Fitting a minibinder to a VapC toxin

A helix-borne tryptophan, its broad indole ring flanked by nonpolar side chains, is the landmark of this site. The target is a VapC family toxin from a type II toxin-antitoxin system of Paracoccaceae, and the binder is a 77-residue miniprotein.

Target sequence: MRILVDTQALLWWLMDSERLGAKARRIFVSDEPVVSPVVLWEIAIKASLGKLSADVSEVSRVIAEQGLERLGISDRHMTSLQALPFHHRDPFDRMLIAQSEAEAMPLLTSDAKIARYGIAILDSTQ

Starting binder: MSEKLIEAVRKMLKENPDWRISALFQDKNGEVTLNMYDASQFDEAVEIAKEKGLTLFALLYDKDGEDMELPPVVVNQ

Predicted starting complex, target first:
């Protein structure tokens, strides 16, 4: 099953963090985790602001080494983004929600507020 | 891309010279390149996208980045 992963879930996986739940770990091992460039974009911005200590080049390299699928941004994704109700202000979350909706892919996240958008979510802490 | 959108962004950046631009350039194959620009370099980023036939996704944010509330600006080829 193809599952879109958010930035936090990916970073927890790469760092072998105990915060990533057992079900979420099985997604990375046995399902098809999908990484949007939005995740790398969020990492790059937050690192440049000193809010995150991850290196975009290293994250990108490990994504490739683990064979994680990458998903580009399509016109359909942007159309979905334009139509999203404004429940949430984080632009990276909004872009991931739009991609999840357009691709009919569940989103792996720890943010319960995303359920308001009516997309399928999987809890990254479980 | 609408010239009105470009002009609105220029005006906003002129009023906020300490803002940054995070640019994601995507080609027709979905390959992406990320670049960071100062507020004064928006036209440079737009010209790169036009010259190379790329789609530019630009996030504008203040120097603190506390609230990235503005939606991404999309500049099509």
């Amino acid at each position: 099953m193809r599952i879109l992963v958010d930035t936090q879930a990916l970073l927890w996986w790469l760092m072998d963090s105990e915060r990533l739940g057992a079900k979420a770990r099985r997604i990375f091992v046995s399902d098809e985790p999908v990484v949007s460039p939005v995740v790398l974009w969020e990492i790059a911005i937050k690192a440049s602001l000193g809010k995150l200590s991850a290196d975009v080049s290293e994250v990108s390299r490990v994504i490739a080494e683990q064979g994680l699928e990458r998903l580009g941004i399509s016109d359909r994704h942007m159309t979905s983004l334009q139509a999203l109700p404004f429940h949430h202000r984080d632009p990276f979350d909004r872009m991931l929600i739009a991609q999840s909706e357009a691709e009919a892919m569940p989103l792996l996240t720890s943010d319960a507020k995303i359920a308001r958008y009516g997309i399928a979510i999987l809890d990254s802490t479980q | 891309m609408s010239e009105k959108l470009i002009e609105a962004v220029r005006k906003m950046l002129k009023e906020n010279p300490d803002w940054r631009i995070s640019a994601l350039f995507q080609d027709k194959n979905g390959e992406v390149t990320l670049n960071m620009y100062d507020a004064s370099q928006f036209d440079e980023a737009v010209e790169i996208a036009k010259e190379k036939g790329l789609t530019l996704f630009a996030l504008l944010y203040d120097k603190d980045g506390e609230d990235m509330e503005l939606p991404p600006v999309v500049v099509n080829q």

The binder lays three strands across the site, with its S22, L24, L34, F57 and L59 all touching that tryptophan, target W41. Every structure and every effect on binding here is computed, not measured. Each mutant is built on the best design so far, the working design, and compared with it.

The first mutant combines L34I and L70M. Binder L34, on the second strand, rests against target L40 and W41, while loop residue L70 has no steady partner. With both installed, the binder is predicted to prove superior. I34 keeps the same partners, M70 reaches target W41 and P91, binder M36 settles onto target A44 and I45, and binder N76 hydrogen bonds to target D75. Methionine's longer reach may help, though neither substitution is tested alone. Both enter the working design.

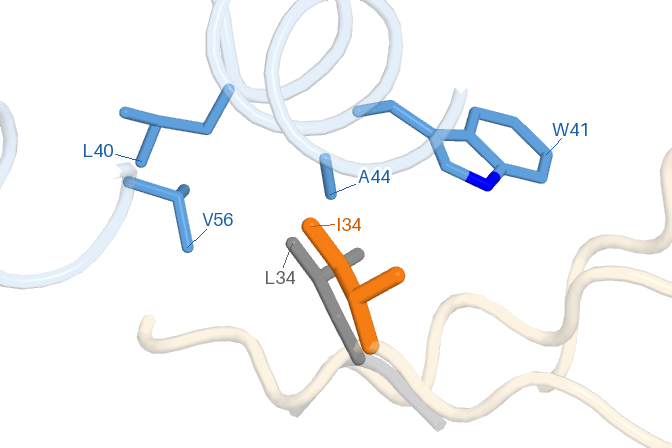
L34I, with the old side chain in gray, the new one in orange, and target L40, W41, A44 and V56 in blue. These views use one predicted model apiece and draw its polar contacts as dashes; a bond that most other predictions lack is treated as absent in the text.

Next come I34R, at the position covering target L40 and W41, and K63R, at a loop lysine that grazes target L49. After these, the modelled binder holds on far more loosely than the working design. R63 still grazes L49, but R34 keeps only W41, and binder L24 and M36 lose packing too. A charge probably sits badly on this nonpolar patch.

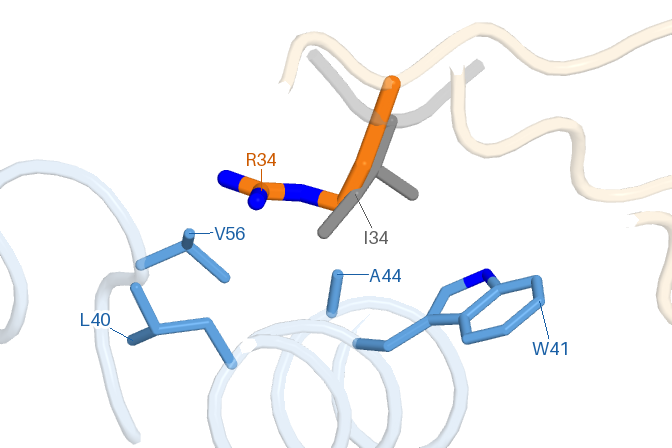
I34R beside target L40, W41, A44 and V56.

M1R changes the binder's first residue, which has no steady contact, and K63P changes the lysine by target L49. If these are made, binding is likely to be much poorer. Hydrogen bonds disappear between the binder's D64 backbone and target K51, and between binder N76 and target D75. Proline restricts the backbone, so it may bend the loop away from K51.

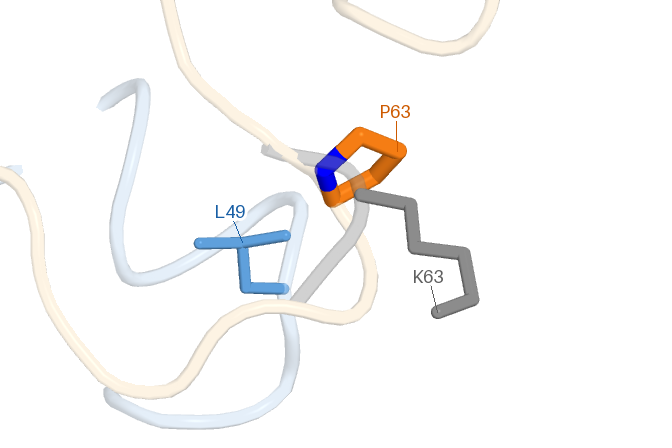
K63P beside target L49.

The next mutant carries L24V, Q26L and E31K. On the first strand, L24 covers target P37 and W41, and Q26 hydrogen bonds to the backbone of target I73. Binder E31 has no steady partner. For this variant we'd expect far weaker binding than the working design's. No reliable bound arrangement emerges, so contacts cannot explain it, although valine has less reach and leucine's side chain cannot hydrogen bond.

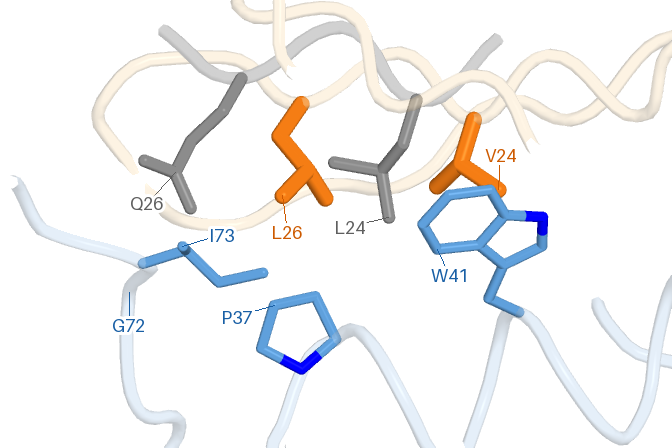
L24V and Q26L with target P37, W41, G72 and I73.

Now take S22L, E31I and M70I. Binder S22 hydrogen bonds to target W41 and touches target I45, E31 has no partner, and M70 lies against target W41 and P91. The predicted effect is strongly unfavorable, and the binder cannot be placed with confidence. Replacing a small hydroxyl beside the indole with leucine is one plausible cause.

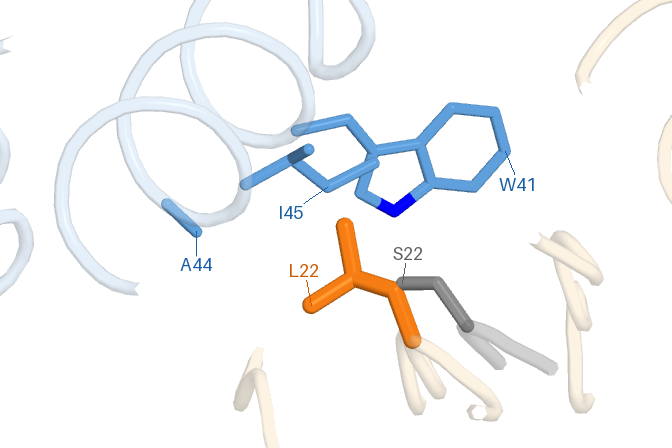
S22L with target W41, A44 and I45.

L24M, T33S and M70L alter the leucine on target P37 and W41, a strand threonine without steady contacts, and the methionine on target W41 and P91. Here the substitutions lower predicted binding. M24 retains its partners, but L70 disengages and binder M36 and M68 lose packing, despite a salt bridge gained between binder E69 and target R89. Leucine may be too short at position 70.

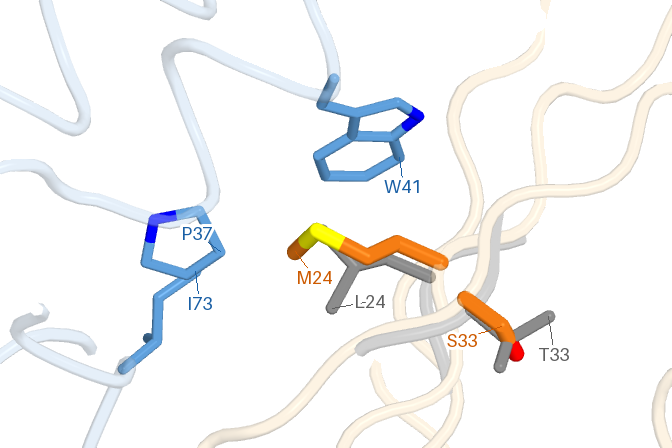
L24M and T33S with target P37, W41 and I73.

F57L changes the third-strand ring that spans target W41, I73 and M78, and V74I changes a loop residue with no steady contact. With these installed, the binder is expected to prove far inferior. Its placement becomes uncertain, and one can only suspect that leucine fails to cover the surface the ring did.

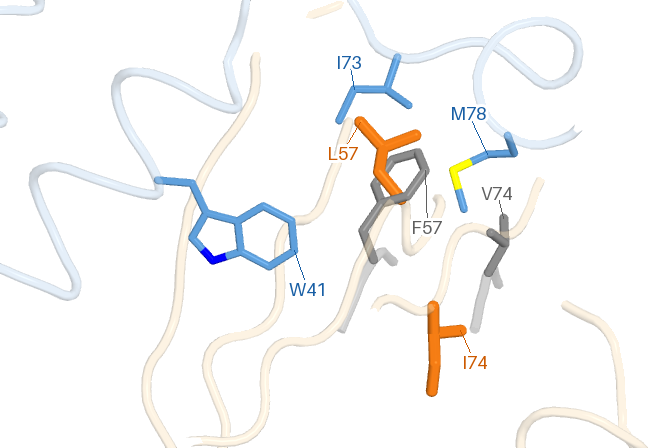
F57L and V74I, overlaid on the earlier design's pose, with target W41, I73 and M78.

Another mutant joins V32T, L59I and M70L. Binder V32 touches target P37, L59 nestles among target W41, I45, P91 and F92, and M70 meets W41 and P91. After these substitutions, the computed hold on the target is looser than the working design's. T32 still touches P37, but I59 gives up I45 and L70 again lacks a partner. Thinner packing around the tryptophan seems the likely cost.

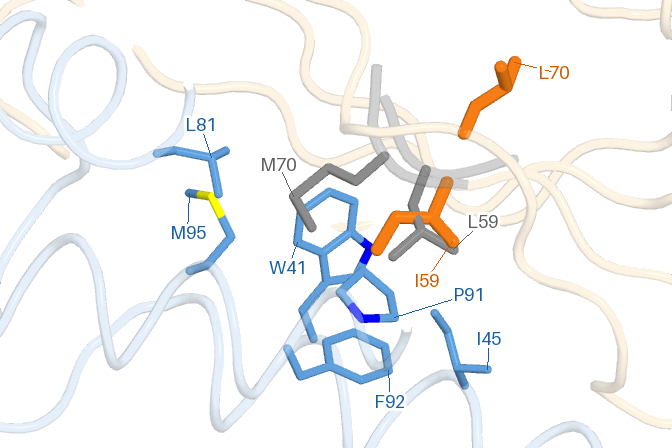
L59I and M70L with target W41, I45, P91 and F92.

S22W and M70Y put aromatic rings at two positions touching target W41, while D64Q changes the residue whose backbone bonds to target K51. If all three are made, binding is likely to be far poorer in the model. There is no trustworthy complex to inspect, but a tryptophan in a serine's space could well crowd the interface.

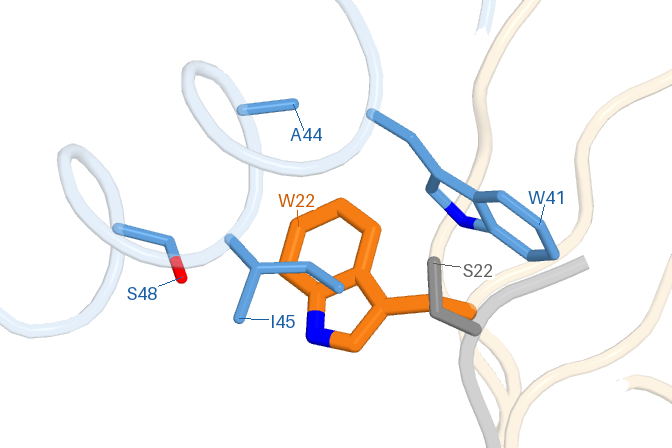
S22W with target W41, A44, I45 and S48.

Q26Y, M68W and M70W replace the glutamine bonded to target I73, a loop methionine on target P91 and F92, and the methionine on target W41 and P91. We'd expect this variant to bind much more weakly than the working design. Y26 trades the backbone bond for one to target D75, W68 keeps its partners, and W70 leaves W41 while picking up target L81, F86 and R94. Binder L24, I34 and F57 lose target P37, L40 and I73 respectively, which suggests that the big rings shift the sheet out of its seat.

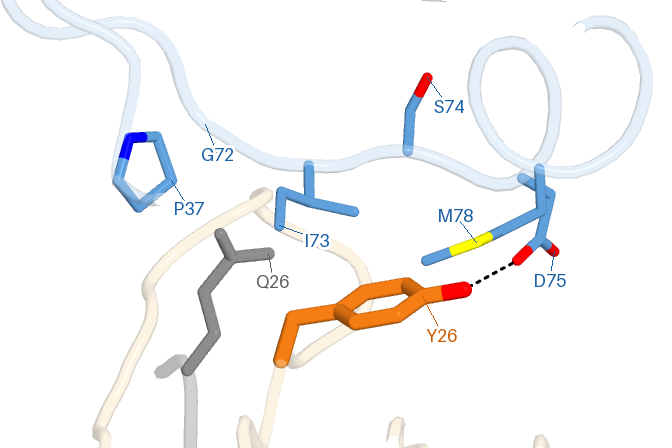
Q26Y with target G72, I73, S74, D75 and M78.

Consider L24W, L59V and D64E, which change two leucines on target W41 and the aspartate whose backbone meets target K51. The computed effect is very unfavorable, with no dependable docking. Overfilling one spot while underfilling another is a reasonable guess.

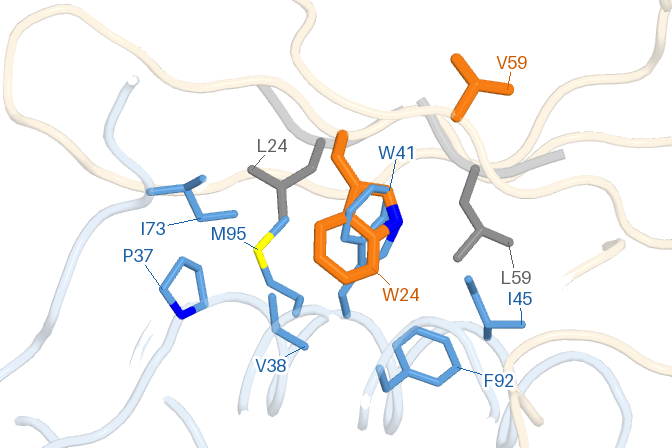
L59V and L24W, overlaid on the earlier design's pose, with target P37, W41, I45 and F92.

L24W also appears with V32M and I34L, at binder positions that together cover target P37, L40 and W41. Here the set sharply lowers predicted binding and leaves the bound geometry unresolved. The starting design accommodates L34, so suspicion leans toward the added bulk near P37.

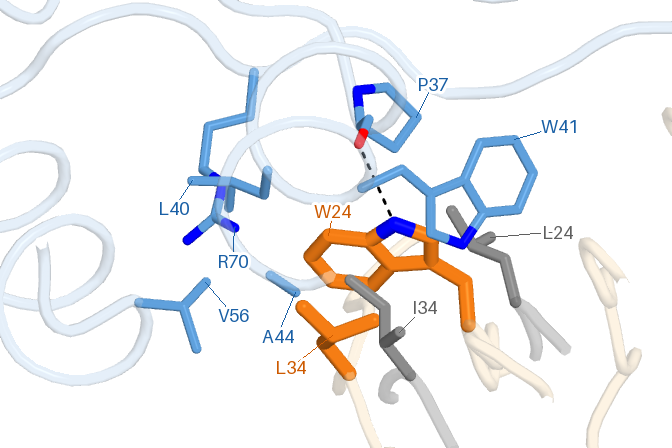
L24W and I34L with target P37, L40, W41 and A44.

D64Q and N76W change two loop residues, hydrogen bonded to target K51 and D75 respectively. With the pair installed, the binder is predicted to be about equivalent, and the working design stays as it is. Q64 keeps its bond, presumably because the backbone makes it. W76 has no steady contact, so the bond to D75 looks dispensable.

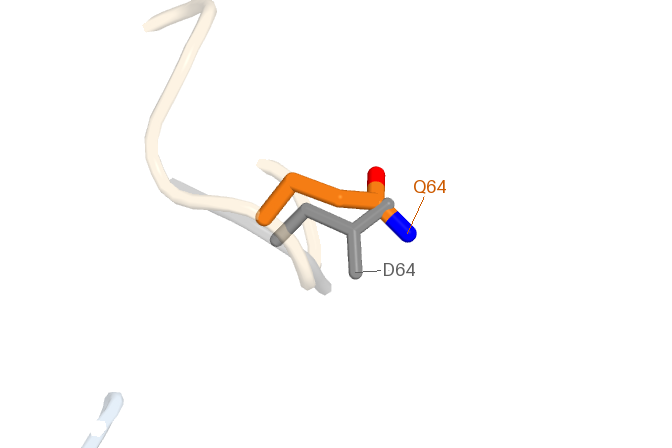
D64Q, with no target residue near enough to be drawn.

S22L, L24M and I34L all change residues lying against target W41, including the serine that hydrogen bonds to it. After these, the binder is expected to hold on far more loosely than the working design. It finds no convincing position on the target. M24 and L34 each occur in designs that do dock, whereas neither mutant with L22 does so reliably, which points toward the loss of serine without proving it.

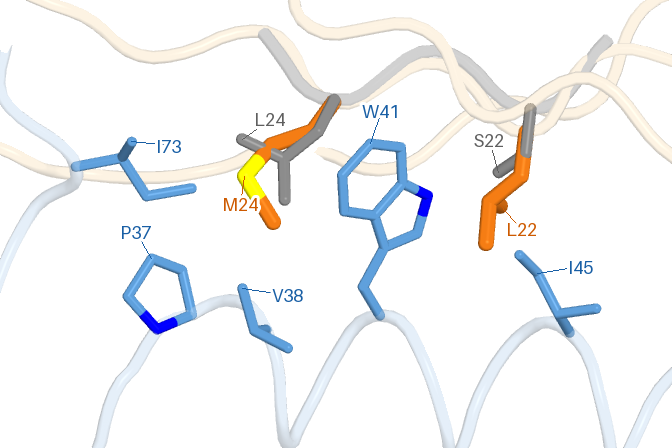
L24M and S22L, overlaid on the earlier design's pose, with target P37, W41 and I45.

L24K and F57L change the leucine on target P37 and W41 and the phenylalanine on target W41, I73 and M78. If both are made, predicted binding is much poorer. The complex is too uncertain to read, but burying a charge while shrinking a nearby ring would plausibly spoil the nonpolar face.

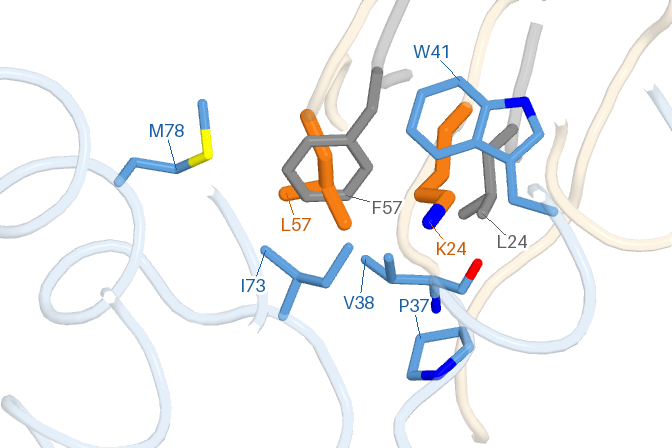
F57L and L24K, overlaid on the earlier design's pose, with target P37, W41, I73 and M78.

Then come M36F, A58V and V73I. Binder M36, on the second strand, lies on target A44 and I45, A58 only brushes target W41, and loop residue V73 has no steady partner. For this variant we'd expect stronger binding than the working design's. F36 keeps both partners and extends to target S48, V58 still just brushes W41, and the binder's new I73 skims target M78. Binder P72 gains target Q82, while binder N76 lets go of target D75. A flat, rigid ring may cover this helix better than methionine, and valine suits a strand, but their shares cannot be separated. All three enter the working design.

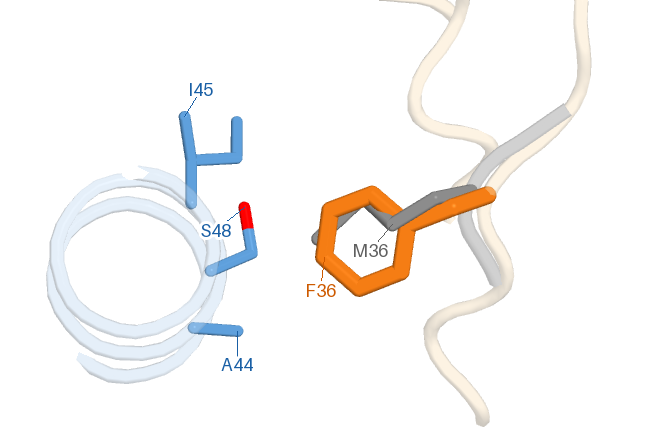
M36F with target A44, I45 and S48.

On that background, L24K and E66K change the leucine on target P37 and W41 and the loop glutamate that forms a salt bridge with target K51. The modelled effect is heavily unfavorable, and no credible complex results. Presumably one lysine brings charge into a greasy patch while the other turns attraction into repulsion.

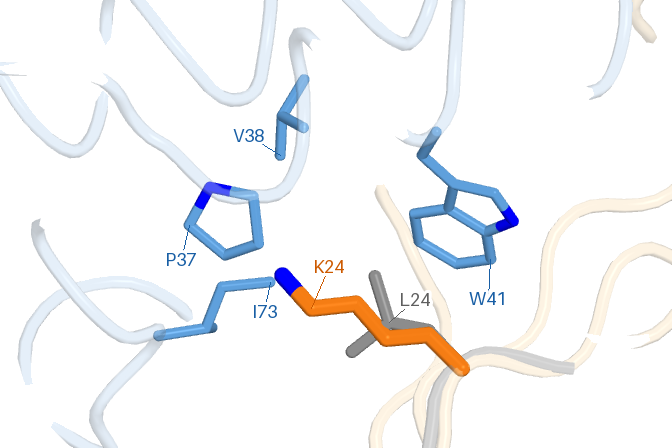
L24K, overlaid on the earlier design's pose, with target P37, V38, W41 and I73.

R20K, L59V and K63P change a strand arginine with no steady partner, the leucine among target W41, I45, P91 and F92, and the lysine near target L49. Here the substitutions lower predicted binding. V59 no longer reaches P91 or F92, binder P72 leaves target Q82, and the backbone bond from binder D64 to target K51 vanishes, as in the earlier K63P mutant. A shorter side chain and a constrained loop may both contribute.

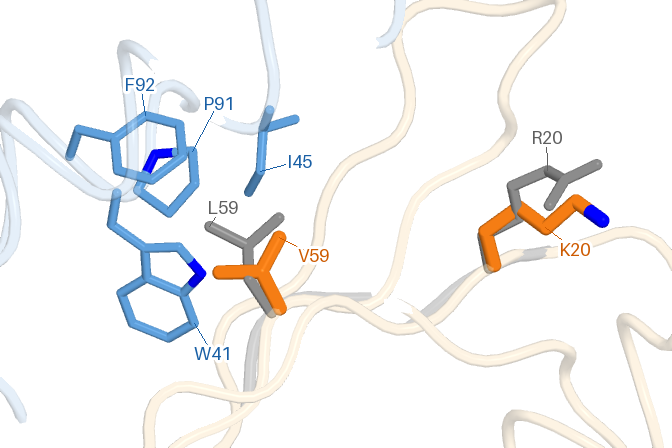
L59V and R20K with target W41, I45, P91 and F92.

The best design overall carries L34I, M36F, A58V, L70M and V73I. It is predicted to bind far better than the start, with a confidently modelled interface.

Final binder: MSEKLIEAVRKMLKENPDWRISALFQDKNGEVTINFYDASQFDEAVEIAKEKGLTLFVLLYDKDGEDMEMPPIVVNQ

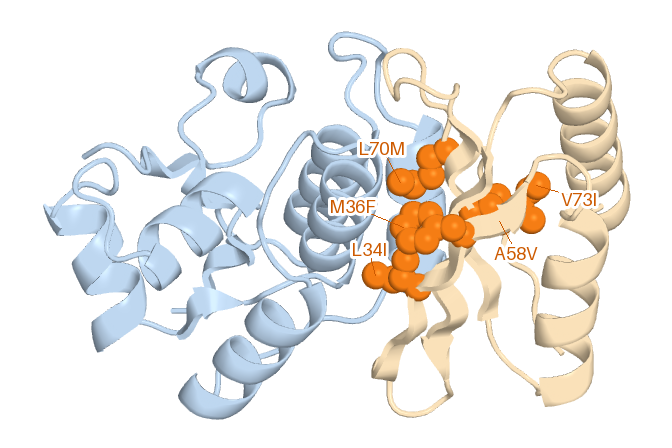
The final complex, with the target in pale blue, the binder in pale orange, and side chains that differ from the start as orange spheres.

What the predictions favor is a close-fitting, mostly nonpolar cradle around target W41. On the binder, that means a small hydrogen-bonding serine at 22, medium aliphatic side chains at 24 and 34, phenylalanine at 57, a leucine at 59 that reaches target P91 and F92, and a flexible methionine at 70. Around this center, the favored design has F36 along target A44, I45 and S48, Q26 bonded to the backbone of target I73, and a loop that meets target K51 through the D64 backbone and the E66 carboxylate. Binder positions 64 and 76 appear to tolerate other side chains.

The predictions disfavor mutants with positive charge at binder 24 or 34, extra bulk at 22, very large rings at 24, 26 or 70, smaller or beta-branched residues in place of F57 or L59, and proline at 63. Because the substitutions come in groups, each of these preferences is an inference, but together they favor extending nonpolar coverage at the rim while preserving the fit around the target's tryptophan.